Target: DUF4936 family protein (bacterial, possibly a single domain): MNIYHVWCNLKESRRDLEFAENVRALMEFLVKSGDMSAWRLTRRKLGFGPNELGEFHITMEFPSLVELEKTFGDMARRSGELEELHRKVFVMVTDFRSGLSRDFPDKERSG

Starting nanobody, numbered sequentially along the chain: QVQLVESGGGLVQPGRSLRLSCAASGYTVRFHLMAWYRQAPGKQRELVASITGMGFTDYADSVKGRFTISRDNGKNTVYLQMNSLKPEDTAVYYCNVDSRPYWGQGTQVTVSS

All structures and binding changes here are computed predictions, not laboratory measurements.

## Mutant 1

Problem: What do R30F (CDR1), M54I, F56L (CDR2) and D98T (CDR3) do to predicted binding?

Solution: Decline. No reliable pose emerges. The edits remove R30's salt bridge to target E69, D98's hydrogen bond to target S98, and two side chains lying against target M75 and H86. Any could be responsible.

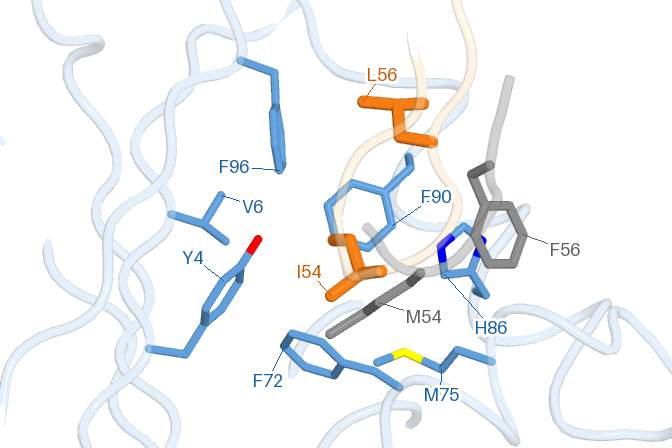
M54I and F56L near target F72, M75 and H86, with old side chains gray, new ones orange and target residues blue. Throughout, dashed lines are the polar contacts of just the one model drawn; only those that persist from model to model count as bonds in the text.

## Mutant 2

Problem: Do G53V, F56L, D58T and S99T weaken predicted binding?

Solution: No, it looks unaffected, and the starting design remains the running best. V53 fits against target F72, and T99 hydrogen-bonds to target F96 and R97. L56 keeps target H86 and F90 but trades M75 for R87. Gains and losses may cancel.

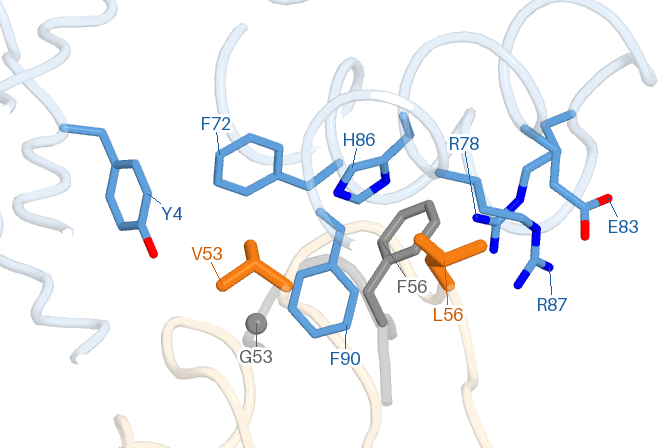
F56L and G53V near target F72, H86 and F90.

## Mutant 3

Problem: With L33D, G53P, G55N and F56W, does the modelled binder hold on differently?

Solution: Yes, it is predicted to hold far better, and all four edits carry forward. The pose shifts. In CDR1, D33 replaces a nonpolar contact with target F96 by hydrogen bonds to target S98. P53 nestles against target Y4 and F72, while N55 only grazes A76.

The larger W56 reaches target V6, V89, V93 and F96, keeps F90, and hydrogen-bonds to H86. Tryptophan's broad ring and NH plausibly suit this mostly hydrophobic patch, though no edit is tested alone. R30's salt bridge is lost, so it appears dispensable.

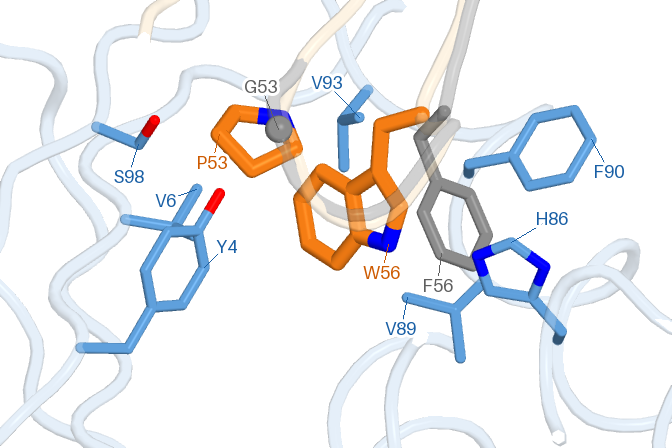
F56W and G53P near target Y4, H86 and F90, with the old binder laid onto the new pose.

## Mutant 4

Problem: How do M54D, W56F, T57F and D58Y, all in CDR2, affect the modelled bound state?

Solution: It is strongly destabilised, with no dependable pose. M54 lay among target Y4, M60, F72 and M75, probably a costly place for a charge. F56 lacks the NH for bonding to target H86, and Y58 replaces the aspartate bonded to target T94.

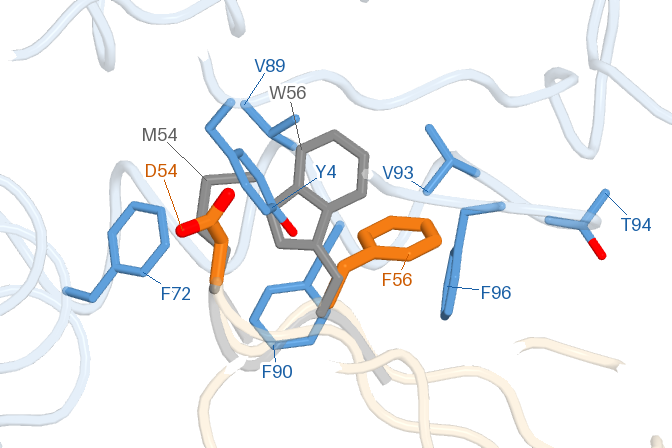
W56F and M54D near target F72, F90 and F96, with the mutant laid onto the earlier pose.

## Mutant 5

Problem: With S50Y, I51M, M54L and S99Y, is predicted binding tighter than for the running best?

Solution: No, it is much weaker. L54 keeps target Y4, F72 and M75 but loses M60 and the backbone hydrogen bond to H86. Y50 and Y99 both engage target F96, and position 51 stays off the interface. These modest changes do not clearly explain the drop.

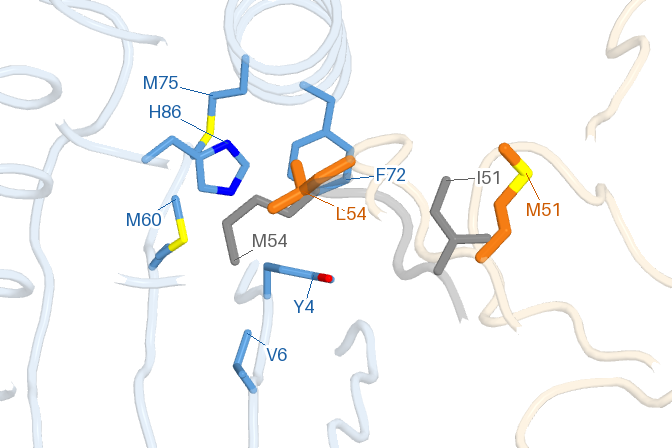
M54L and I51M with target Y4, M60 and M75.

## Mutant 6

Problem: What verdict describes the predicted effect of I51T, T52Y, N55D and S99G?

Solution: Decline, and a steep one. Y52 hydrogen-bonds to the backbone of target F96 and D55 meets A76, but G99 nearly lets go of R97. The pose shifts, restoring R30's salt bridge while costing M54 its bond to target H86 and W56 its contact with V6. Tyrosine may be too bulky at 52.

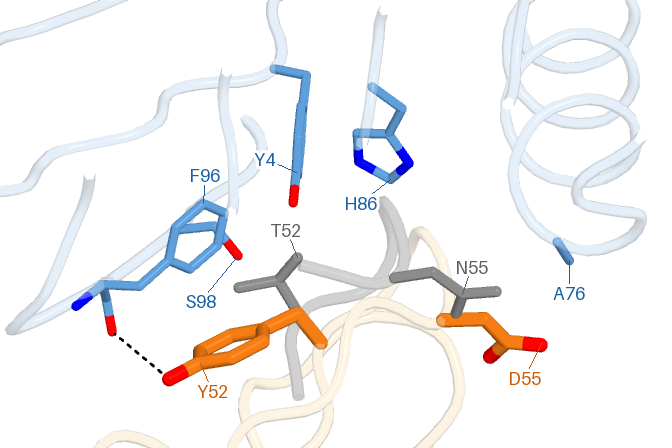
T52Y and N55D near target A76 and F96.

## Mutant 7

Problem: Is predicted binding weakened by D33L, M54L, N55G and W56F?

Solution: Yes, greatly, and the pose becomes uncertain. Three edits restore starting residues. Leucine cannot make D33's side-chain hydrogen bonds to target S98, and phenylalanine offers the hydrophobic patch less surface than tryptophan.

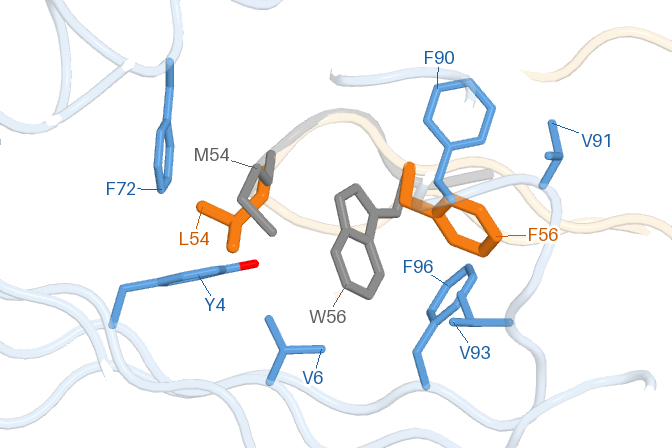
W56F and M54L near target V6, F90 and F96, with the mutant laid onto the earlier pose.

## Mutant 8

Problem: Do R30G, D33Y, I51L and P53F change the binder's predicted hold?

Solution: Yes, it loses hold badly and finds no convincing placement. G30 has no side chain to offer target F72. Large rings may crowd the spaces where D33 met target S98 and P53 met Y4 and F72.

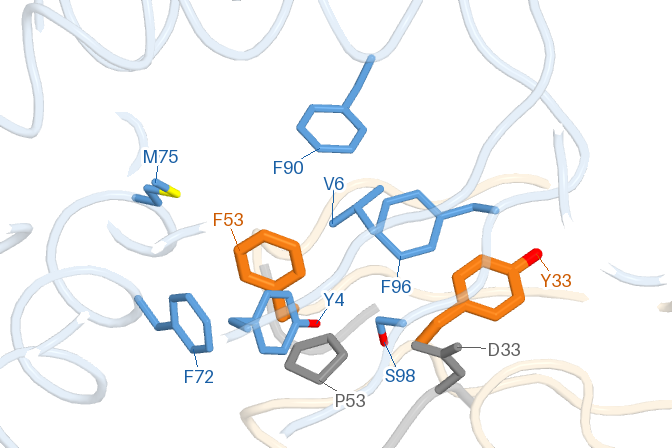
P53F and D33Y near target Y4, F72 and S98.

## Mutant 9

Problem: What impact do D33N, S50D, T57N and S99G have on the modelled bound state?

Solution: It is heavily destabilised, leaving no trustworthy pose. N33 keeps aspartate's shape but may be a poorer hydrogen-bond acceptor for target S98. G99 removes the hydroxyl available to target R97, and D50 puts a charge where serine skimmed target F96.

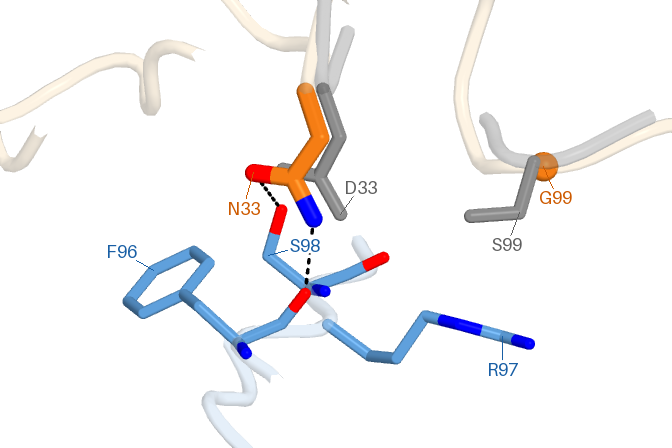
D33N and S99G near target R97 and S98.

## Mutant 10

Problem: Do T52L, N55S and S99W give tighter predicted binding than the running best?

Solution: Yes, much tighter, and all three carry forward. T52 rested on target F96 alone, whereas the longer, nonpolar L52 also reaches V6 and S98, plausibly filling spare room. S55 settles against target A76, and its backbone hydrogen-bonds to R78. W99 gives up serine's hydrogen bond but still lies against target R97, and aromatic rings often pair well with arginine. The edits' separate shares are unknown.

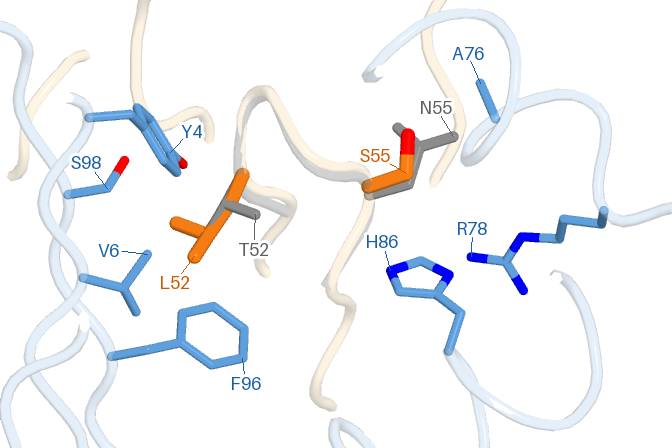
T52L and N55S near target V6, A76, R78 and F96.

## Mutant 11

Problem: What is the predicted consequence of F31G, P53I and M54V?

Solution: Decline. It is large, and the pose is unresolved. G31 lacks the ring that touched target E69. I53 gives up proline's rigidity, and V54 is probably too short to span target Y4, V6, F72 and M75 as methionine did.

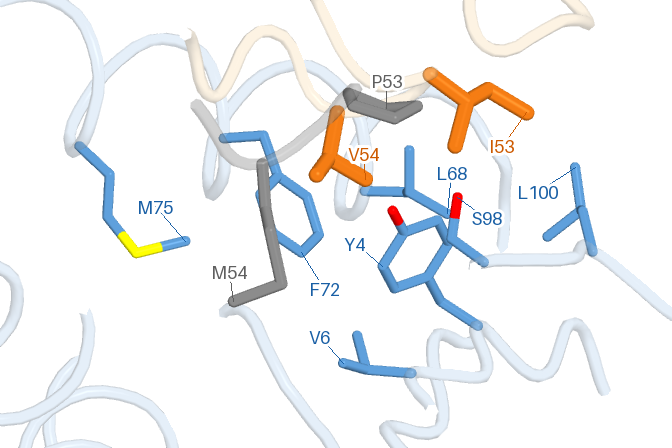
M54V and P53I near target Y4, F72 and M75.

## Mutant 12

Problem: Do R30Q, D33V, T57P and W99H weaken binding in the prediction?

Solution: Yes, severely, with no credible pose. R30 and T57 only brushed the target, though proline could distort CDR2. Valine's side chain cannot hydrogen-bond to target S98, and H99 offers target R97 a smaller ring.

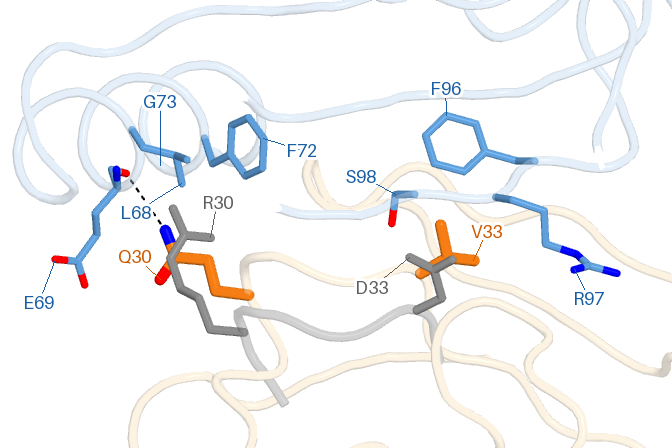
D33V and R30Q near target E69 and S98.

## Mutant 13

Problem: If we swap in D33N, M54F, S55G and W56F, does the predicted grip change?

Solution: Yes, it loosens greatly and the placement is uncertain. W56 had extended its reach to target C8 and I58, space that phenylalanine probably underfills. Rigid F54 may fit less well than flexible methionine. The residues bonded to target S98 and R78 change too.

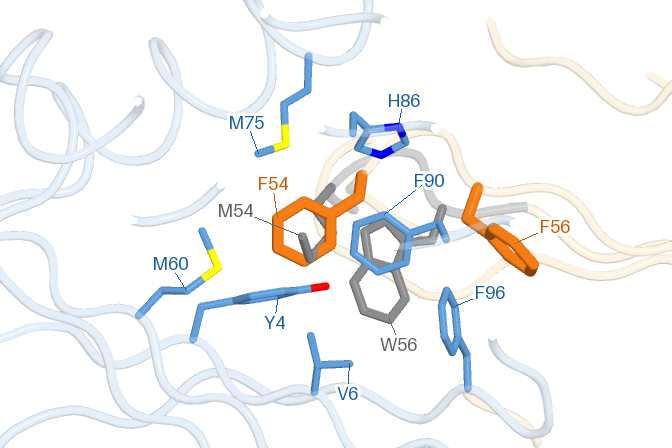
M54F and W56F near target M75, H86 and F90.

## Mutant 14

Problem: How does the modelled bound state respond to M54F, W56F, W99S and P101D?

Solution: It is sharply destabilised, again without a reliable pose. Keeping D33 and S55 does not rescue a mutant with both phenylalanines. However, S99 also removes the ring beside target R97, and P101, though lacking steady target contact, may shape CDR3.

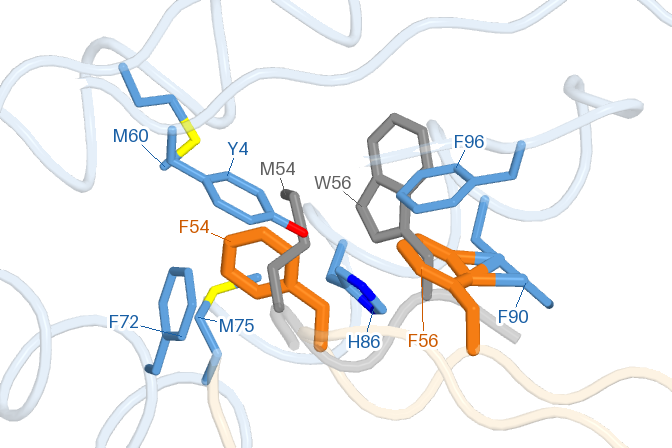
W56F and M54F near target F72, H86 and F96.

## Mutant 15

Problem: Is a mutant with S50I, P53A, S55P and W56T predicted to bind more tightly than the running best?

Solution: No, far more weakly, and its pose is doubtful. Threonine is probably too small for tryptophan's hydrophobic site. Moving proline from 53 to 55 could also reshape the turn that met target Y4, F72 and R78.

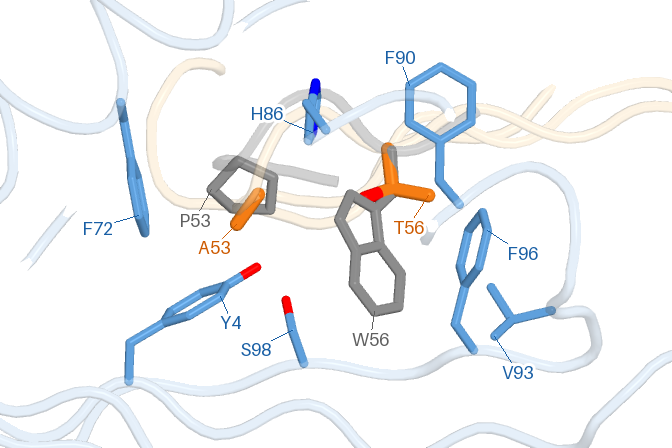
W56T and P53A near target F72, H86 and F90, with the mutant laid onto the earlier pose.

## Mutant 16

Problem: Which verdict sums up the predicted effect of D33Y, P53I and W99H?

Solution: Decline, by a wide margin and with no settled pose. L52, M54 and W56 remain, so they seem insufficient when the residues facing target S98, Y4 and R97 all change.

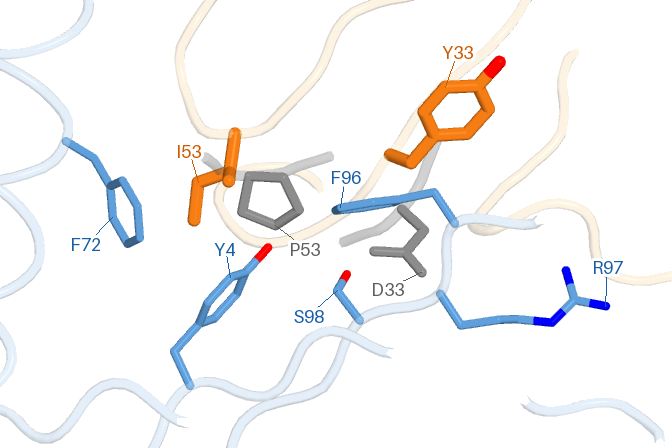
P53I and D33Y near target Y4, F72 and S98.

## Mutant 17

Problem: Do F31L, D33Y, P53K and S55L weaken predicted binding?

Solution: Yes, greatly. The binder docks differently, with Y33 hydrogen-bonding to target E69 instead of S98. L31 and K53 make no lasting contact, and L55 leaves target A76 and R78 to graze L65. Lysine's charge probably suits proline's aromatic neighbours poorly.

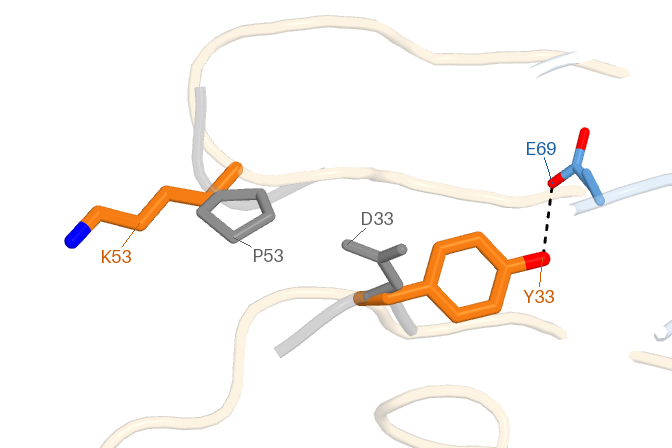
D33Y and P53K with target E69, the old binder laid onto the new pose.

## What the target wants

The best design overall is mutant 10, predicted to bind far better than the start through a confidently modelled interface. It carries L33D, T52L, G53P, G55S, F56W and S99W.

Final sequence: QVQLVESGGGLVQPGRSLRLSCAASGYTVRFHDMAWYRQAPGKQRELVASILPMSWTDYADSVKGRFTISRDNGKNTVYLQMNSLKPEDTAVYYCNVDWRPYWGQGTQVTVSS

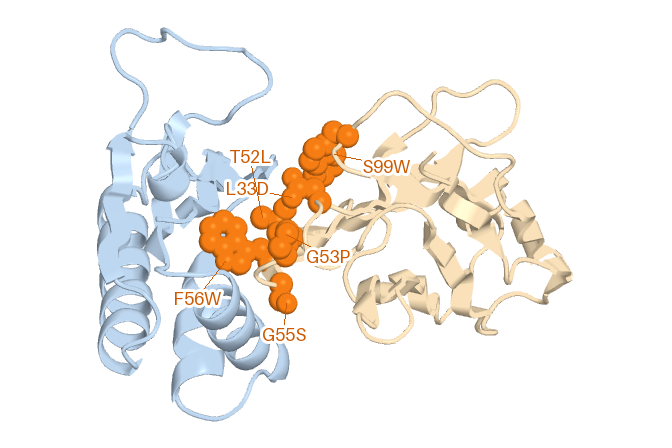
The final complex, with the target pale blue, the binder pale orange and side chains differing from the start as orange spheres.

The predictions favor a largely hydrophobic CDR2. W56 supplies a large ring for the patch around target V6, F90 and F96, plus a hydrogen bond to H86. Beside it sit medium-sized L52, compact P53 against target Y4 and F72, and flexible M54 reaching M75.

Around this core, they favor small S55 beside target A76 and R78, and D33 hydrogen-bonding to target S98. D58 bonds to target T94 and forms a salt bridge with K11, although the binder's framework K64 puts a like charge nearby. F31 and W99 rest against target E69 and R97, respectively.

The predictions discourage shrinking W56, replacing D33 or M54, and putting bulk or charge in place of P53. Every mutant doing so fares worse, but each carries several edits, so these preferences remain inferences.